Interviewer: The target is the transcription elongation factor GreA/GreB C-terminal domain-containing protein from Paenibacillus montanisoli.

Target sequence: MCFMISIEKIWEFTIIVSNINETTLHSTVLIGSRVKLRYEDDDSCESYTVVFPNEAQPELNRISFLSPIGRKLLLSKVMQSHELDIPLGVIKINIEGIQFGG

Starting nanobody, numbered sequentially along the chain: QVQLQESGGGLVQAGDSLRLSCTTSGSTFGIRRTGWFRQAPGEEREFGASISRGGRTNYADSVKGRFTISRDNAKNTVYLQMNSLKAEDTAVYYCAAFISGLSLSISDSRYWGQGTQVTVSS

This is the structural model for those sequences.
Amino acid sequence: MCFMISIEKIWEFTIIVSNINETTLHSTVLIGSRVKLRYEDDDSCESYTVVFPNEAQPELNRISFLSPIGRKLLLSKVMQSHELDIPLGVIKINIEGIQFGG
Amino acid sequence: QVQLQESGGGLVQAGDSLRLSCTTSGSTFGIRRTGWFRQAPGEEREFGASISRGGRTNYADSVKGRFTISRDNAKNTVYLQMNSLKAEDTAVYYCAAFISGLSLSISDSRYWGQGTQVTVSS
């Protein structure tokens, strides 16, 4: 018996997916979310849209979820903080806002 | 479209001081950290020092206490003041920048200047 997807597991997955609501879409960073960040070092703000790698356009602030910043952002919540380790040191960011779909 | 230009390298004696400059041009808004790496002949590039947009500094142990990194935001310039130079500091010094929103490796030449030679003779 391989891993057969049971009717219960399909139902549970369907219930989870169908319970995504407007509040969830604007409270958790998903692929497609536009995220407003604040950099702690100078309090400047930037907004990014988290996308799949083949959709990345860094010059338009569309960043892959695999990028250093994008990896930290996925599934994050408003008010959450992160540290990014890059070759030149550490960058601290705070999530100020999340908007799904643009 | 960020461009980095180093200057201030040269030939000096052990114990001397030298100040390197790195001027950035183009779209500088997204730069979050700027710093210096160095590469001695036959070796890989080695981190030296960096400074954040807000002024927070980081130094490699080999240069801590001897080198000071600073920035002048009005001139888009980052300085590396190198004091008490030793022969082992002889290298090509490269300015490097991390730009937000980009997935870049340290080896990506788009984030490096051309380099400036520093030679310290005994």
């Amino acid at each position: 018996m391989c891993f057969m997807i049971s009717i219960e597991k399909i139902w549970e997955f369907t219930i989870i997916v169908s319970n995504i609501n407007e509040t969830t879409l604007h409270s958790t960073v998903l692929i497609g979310s536009r995220v407003k960040l604040r950099y702690e070092d100078d309090d400047s703000c930037e907004s990014y849209t988290v996308v799949f790698p083949n959709e990345a356009q860094p010059e338009l602030n569309r960043i892959s979820f695999l990028s250093p910043i994008g990896r930290k952002l996925l599934l994050s919540k408003v008010m959450q903080s992160h540290e990014l380790d890059i070759p030149l040191g550490v960058i601290k960011i705070n999530i100020e806002g999340i908007q799904f779909g643009g | 479209q960020v461009q980095l230009q180093e200057s201030g390298g040269g030939l000096v004696q052990a114990g001397d001081s030298l100040r390197l400059s790195c001027t950035t041009s183009g779209s500088t808004f997204g730069i979050r950290r700027t710093g210096w790496f160095r590469q001695a002949p036959g070796e890989e590039r080695e981190f030296g020092a960096s400074i954040s947009r807000g002024g927070r500094t980081n130094y490699a142990d080999s240069v801590k206490g001897r080198f000071t990194i600073s920035r002048d935001n009005a001139k888009n310039t980052v300085y590396l003041q190198m004091n008490s130079l030793k022969a082992e500091d002889t290298a090509v010094y490269y300015c490097a920048a991390f730009i937000s929103g980009l997935s870049l490796s340290i080896s990506d030449s788009r984030y490096w200047g051309q380099g400036t030679q520093v030679t310290v003779s005994s």

Designer: Every structure and binding effect here is a computed prediction, not a measurement.

Interviewer: The binder's S103, in CDR3, rests against target S67. With S103→T, does the binder become less sticky?

Designer: No, it is predicted to be equally sticky. Threonine only grazes target S67 and P68, so its extra methyl seems to add little. The starting design remains the template.

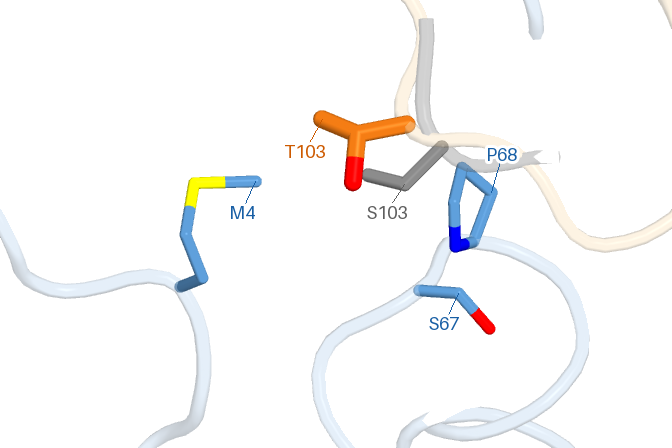
S103→T near target S67 and P68, with the old side chain gray, the new one orange and target residues blue. Dashes in these pictures mark polar contacts in a single prediction; only those that persist from model to model count as bonds in the text.

Interviewer: In CDR1, the binder's R32 forms salt bridges with target D41 and D42, hydrogen-bonds to S44 and packs against Y39 and I91. Would ordering R32→A give me a better binder?

Designer: No, a far worse one, by prediction. No reliable bound arrangement emerges, so I can't describe new contacts. Alanine has neither arginine's charge nor its reach, which presumably leaves that acidic patch without a key partner.

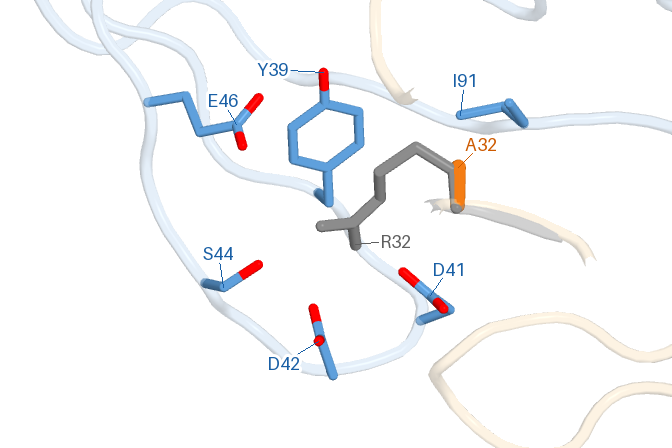
R32→A laid onto the earlier pose, with target Y39, D41, D42 and S44.

Interviewer: The binder's S100, in CDR3, hydrogen-bonds to target E46 and Y48. Suppose someone swaps in S100→P. Is that an upgrade?

Designer: Yes, a large predicted upgrade, and this candidate becomes the template. Proline gives up those bonds and packs against target Y48 and I69. Its nonpolar ring probably suits that surface, and it may also stiffen the loop in a useful shape.

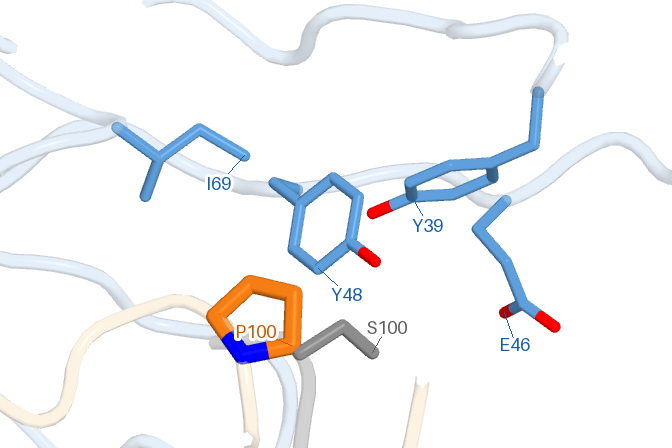
S100→P with target E46, Y48 and I69.

Interviewer: The binder's R33, in CDR1, lies against target L88 and hydrogen-bonds to its backbone. Which way does R33→Y shift affinity?

Designer: Upward; predicted affinity rises, so the mutation joins the template. Tyrosine spreads across target L88, G89, V90 and I91 and hydrogen-bonds to the V90 backbone. An aromatic ring likely matches this hydrophobic stretch better than a charged group.

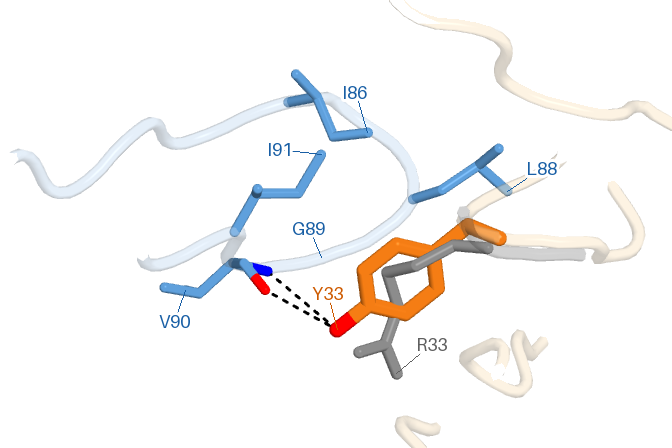
R33→Y with target L88, G89, V90 and I91.

Interviewer: In this template, the binder's S103 just brushes target P68. Does S103→G make it less sticky?

Designer: No, the modelled stickiness is about the same, and serine stays. Glycine skims target S67 and P68, while nearby contacts come and go. With threonine also neutral, this side chain appears to contribute little.

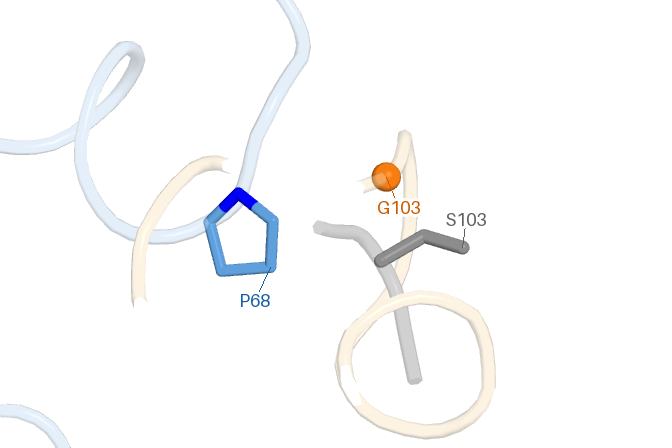
S103→G beside target P68.

Interviewer: The binder's G101, in CDR3, has only glancing contact with target P58, I63 and S67. Would G101→M be a better binder to order?

Designer: No, it is expected to be worse. Methionine reaches target Y48 and I63, but the binder's P100 loses its contact with Y48. The newcomer may displace a useful neighbor, or the loop may need glycine's flexibility.

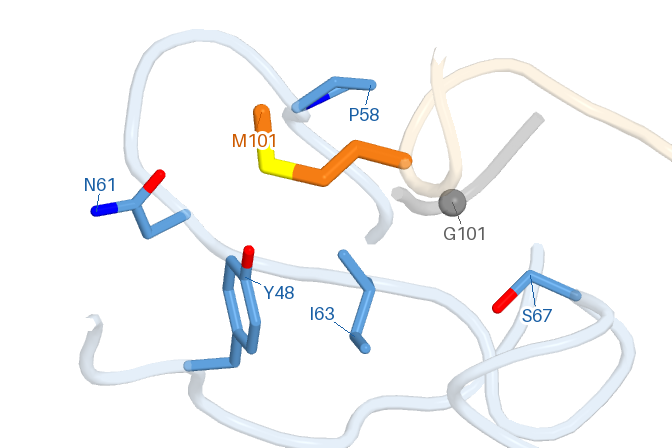
G101→M with target Y48, P58, I63 and S67.

Interviewer: Further along CDR3, the binder's L104 sits against target I86 and P87. Is L104→F an upgrade?

Designer: No, more of a wash in the predictions, so leucine stays. Phenylalanine lies against target P87 and L88 instead, apparently trading one hydrophobic contact for a comparable one.

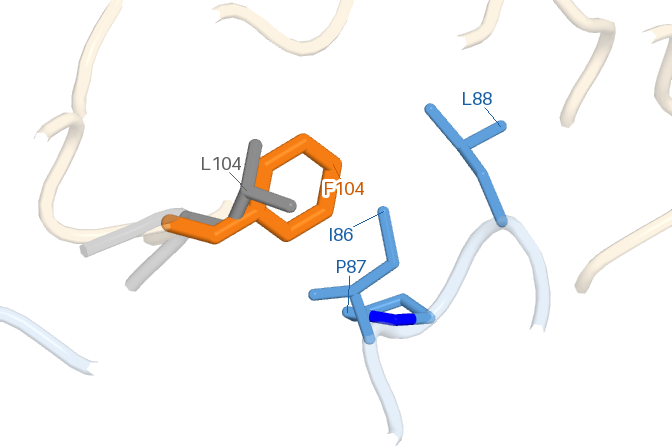
L104→F with target I86, P87 and L88.

Interviewer: At the base of CDR3, the binder's A97 scarcely reaches target L88. Where does A97→S send affinity?

Designer: Downward; computed affinity drops. Serine makes no consistent contact with the target. Elsewhere, the binder's R53 loses its backbone hydrogen bond to target D41, but other contacts appear, so the contacts don't clearly explain the drop.

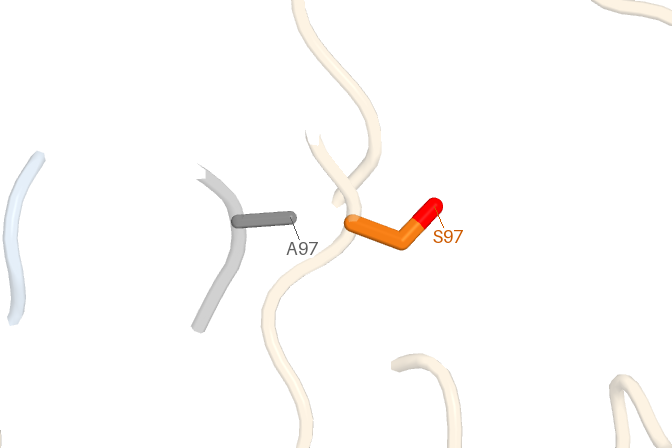
A97→S, with no target residue close enough to be drawn.

Interviewer: In CDR2, the binder's S52 hydrogen-bonds to target D41. With S52→E, does the binder become less sticky?

Designer: Yes, it is predicted to be much less sticky. Glutamate puts a negative charge next to target D41, the binder shifts position, and its Y33 slips off target G89 and V90. Repulsion, along with the loss of a small hydrogen-bond donor, is the likely cause.

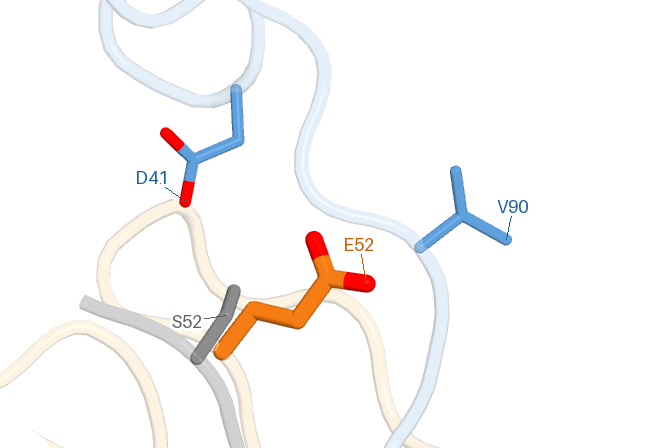
S52→E with target D41 and V90.

Interviewer: The binder's F98, in CDR3, packs against target I69, I86 and I91. Would ordering F98→Y get me a better binder?

Designer: Yes, a better one according to the predictions, and it becomes the template. Tyrosine keeps target I86 and I91, though not I69. The binder's Y33 now reaches target I86, and its I99 and L102 meet target P58. The hydroxyl shows no hydrogen bond to the target, so the benefit may come from how the loops settle.

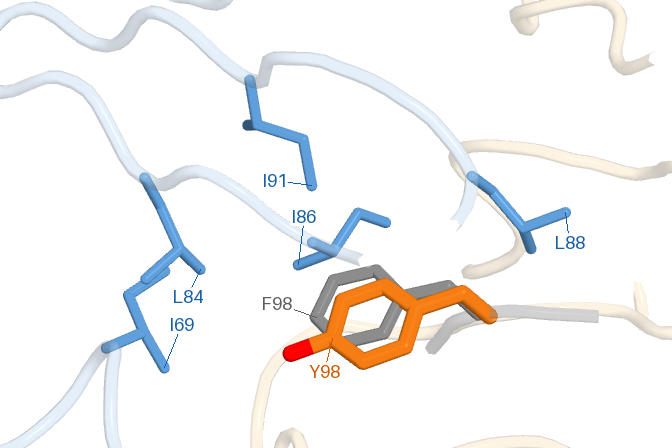
F98→Y with target I69, I86 and I91.

Interviewer: The binder's Y33 now covers target I86, L88, G89, V90 and I91, with a hydrogen bond to the V90 backbone. Suppose we swap in Y33→N. An upgrade?

Designer: No, a predicted downgrade. Asparagine touches target I86 and L88 and hydrogen-bonds to the L88 backbone, but leaves G89, V90 and I91. A backbone bond apparently can't replace the ring's broad coverage.

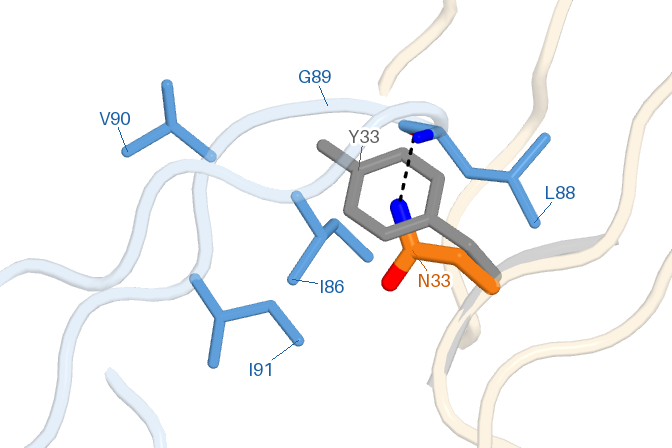
Y33→N with target I86, L88, G89, V90 and I91.

Interviewer: The binder's I106, in CDR3, has no lasting target contact in this template. Which direction does I106→H move affinity?

Designer: Neither; predicted affinity is essentially unchanged, and isoleucine stays. Histidine only brushes target P68, and a few contacts elsewhere lapse. The position seems too peripheral to matter much.

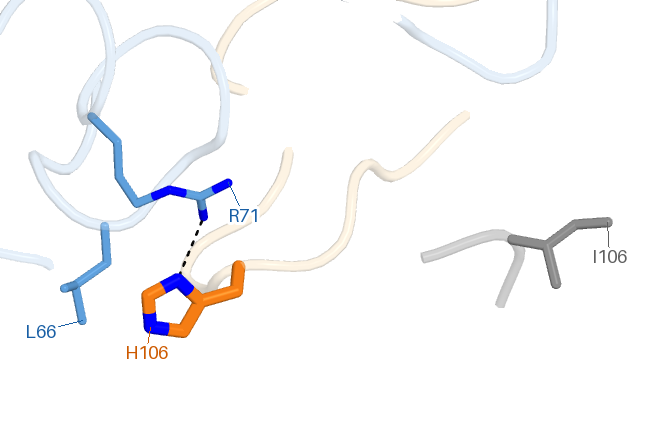
I106→H near target L66 and R71, with the old binder laid onto the new pose.

Interviewer: The binder's R110, late in CDR3, also makes no consistent contact. Does R110→M leave the binder less sticky?

Designer: Yes, less sticky as modelled. Methionine gains target P87 and L88, but CDR3 contacts rearrange: the binder's I99 leaves target P58, its P100 leaves Y48, and its L104 exchanges P68 for L66 and R71. That reshuffle may cost more than it earns, though the contacts alone don't settle it.

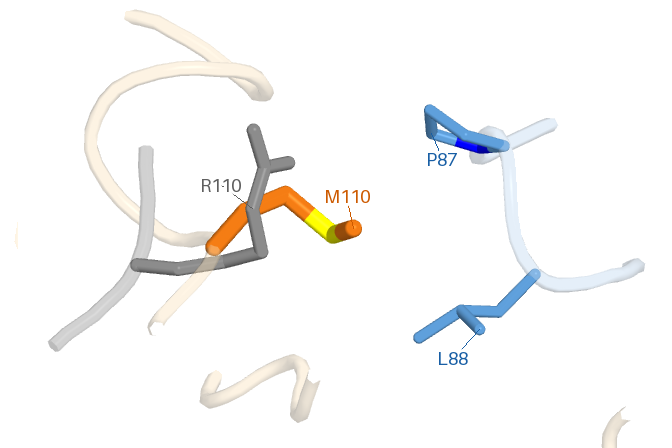
R110→M with target P87 and L88.

Interviewer: In CDR2, the binder's R53 forms a salt bridge with target D42, and its backbone hydrogen-bonds to D41. Would R53→Y be a better binder to order?

Designer: No, the prediction is a worse binder. Tyrosine hardly reaches either aspartate, and both bonds disappear. A neutral ring is probably a poor substitute for a positive charge beside this acidic loop.

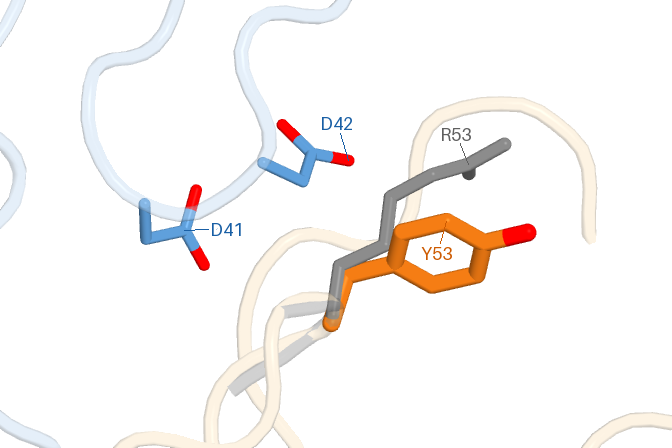
R53→Y with target D41 and D42.

Interviewer: The binder's L102, in CDR3, leans on target P58. Would swapping in L102→F be an upgrade?

Designer: No, it is predicted to be a wash, so the template holds. Phenylalanine keeps target P58 and adds E59. Leucine may already supply all the nonpolar contact that helps here.

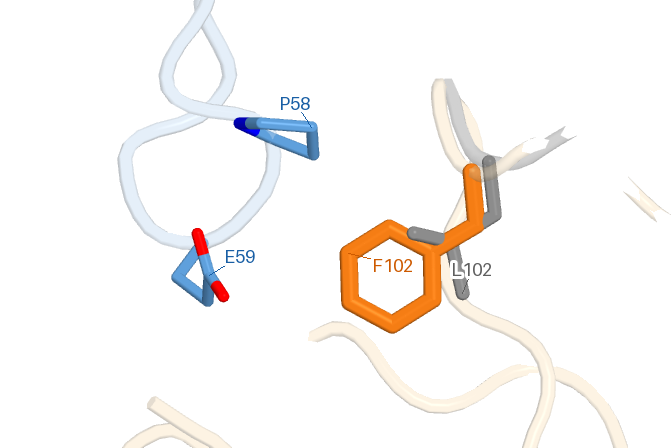
L102→F with target P58 and E59.

Interviewer: Back to the binder's Y33, with its ring on the target's I86 to I91 stretch and its bond to the V90 backbone. How does Y33→F shift affinity?

Designer: In neither direction; expected affinity holds, and tyrosine stays. Phenylalanine loses target V90, hydrogen bond included, but retains I86, L88, G89 and I91. Set beside the asparagine result, this suggests that the ring does most of the work.

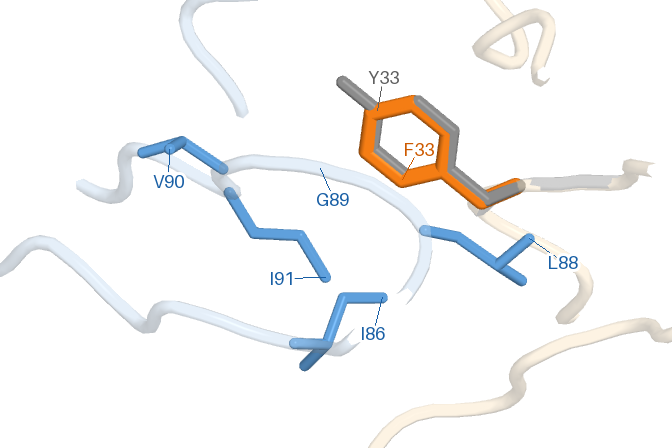
Y33→F with target I86, L88, G89, V90 and I91.

Interviewer: The binder's R32 still pairs with target D41 and D42, bonds to S44 and rests on Y39. With R32→S, is the binder less sticky?

Designer: Yes, far less sticky in the predictions. Serine touches only target I91. The binder's R53 picks up target Y39 and S44, but that doesn't rescue it. As with alanine, a short neutral side chain seems unable to replace arginine's network.

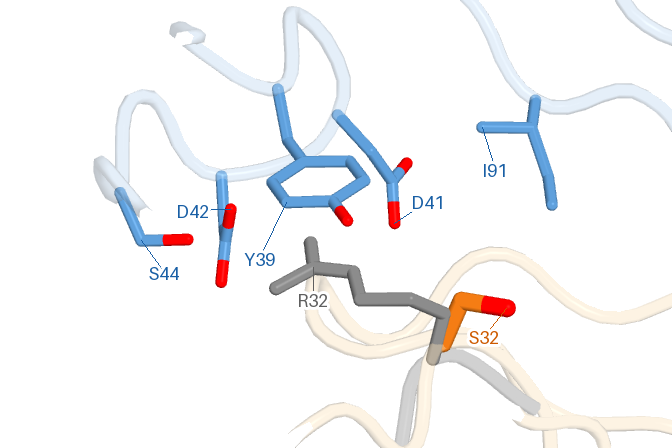
R32→S with target Y39, D41, D42, S44 and I91.

Interviewer: What about S52→H, at the binder serine that hydrogen-bonds to target D41? Would I be ordering a better binder?

Designer: No, a worse one is predicted. Histidine presses against target D41 without that bond, and the binder's R32, R53 and G54 all lose their bonds to it. The binder's R56 steps in with a salt bridge, apparently not enough. Since glutamate also hurts, this spot probably needs a small side chain.

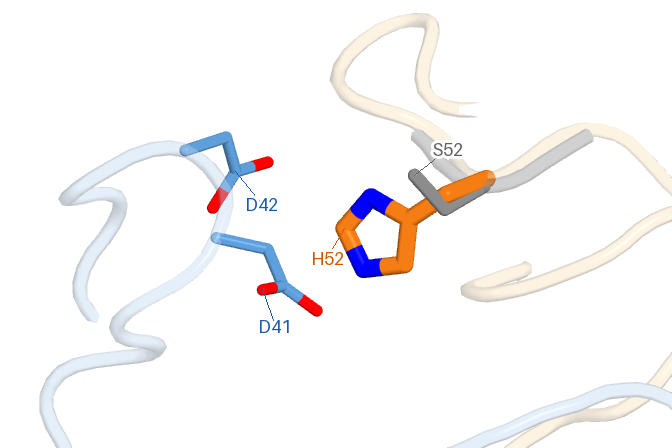
S52→H with target D41 and D42.

Interviewer: The binder's Y98 packs against target I86 and I91. Suppose someone swaps in Y98→N. Is that an upgrade?

Designer: No, a computed downgrade. Asparagine keeps only target I86, while the binder's Y33, I99 and L104 each lose a contact. The ring likely both covers the isoleucines and supports its neighbors.

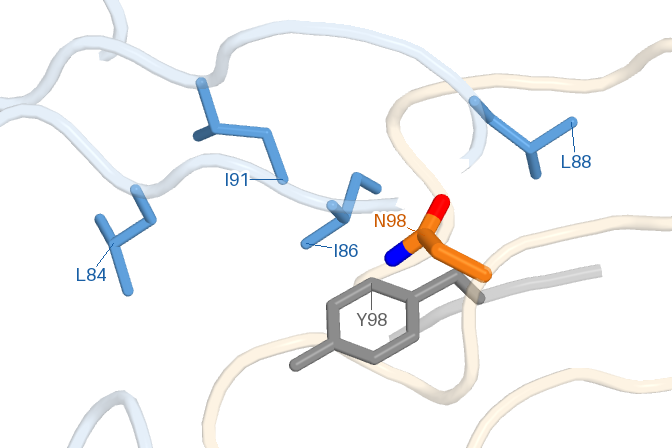
Y98→N with target L84, I86, L88 and I91.

Interviewer: Which design comes out best overall?

Designer: The template carrying S100→P, R33→Y and F98→Y. It is predicted to bind far better than the starting nanobody, with a confidently modelled interface.

Its sequence: QVQLQESGGGLVQAGDSLRLSCTTSGSTFGIRYTGWFRQAPGEEREFGASISRGGRTNYADSVKGRFTISRDNAKNTVYLQMNSLKAEDTAVYYCAAYIPGLSLSISDSRYWGQGTQVTVSS

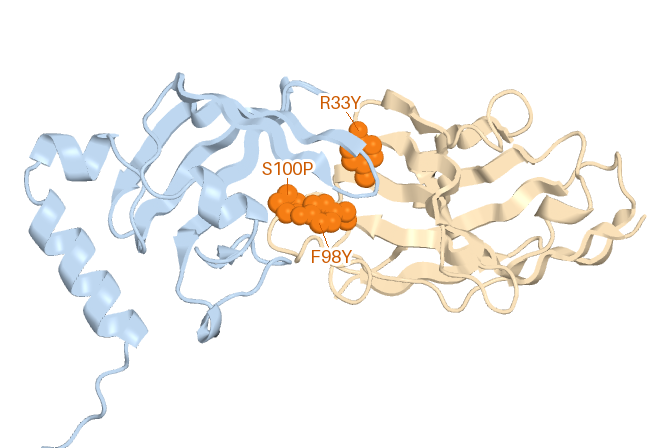
The final complex, with the target pale blue, the binder pale orange and the side chains that differ from the start as orange spheres.

Interviewer: So what does this target want from a binder?

Designer: At the target's acidic D41 and D42, the predictions favor arginines at binder positions 32 and 53, with a small serine at 52. Over the target's hydrophobic I86 to I91 stretch, they favor aromatic rings: tyrosine or phenylalanine at binder position 33, and preferably tyrosine at 98. The binder's framework F37 and F47 also rest on target L88, though neither is varied here. Against target Y48 and I69, they favor proline at binder position 100, with glycine kept at 101.

Binder positions 102, 103, 104 and 106 tolerate the mutations tried, without predicted gain. The predictions argue against shortening the binder's R32, removing the charge at 53, putting an acidic or bulky side chain at 52, or replacing the rings at 33 and 98 with small polar groups. They also disfavor serine at 97 and methionine at 101 or 110, even though both methionines add target contacts.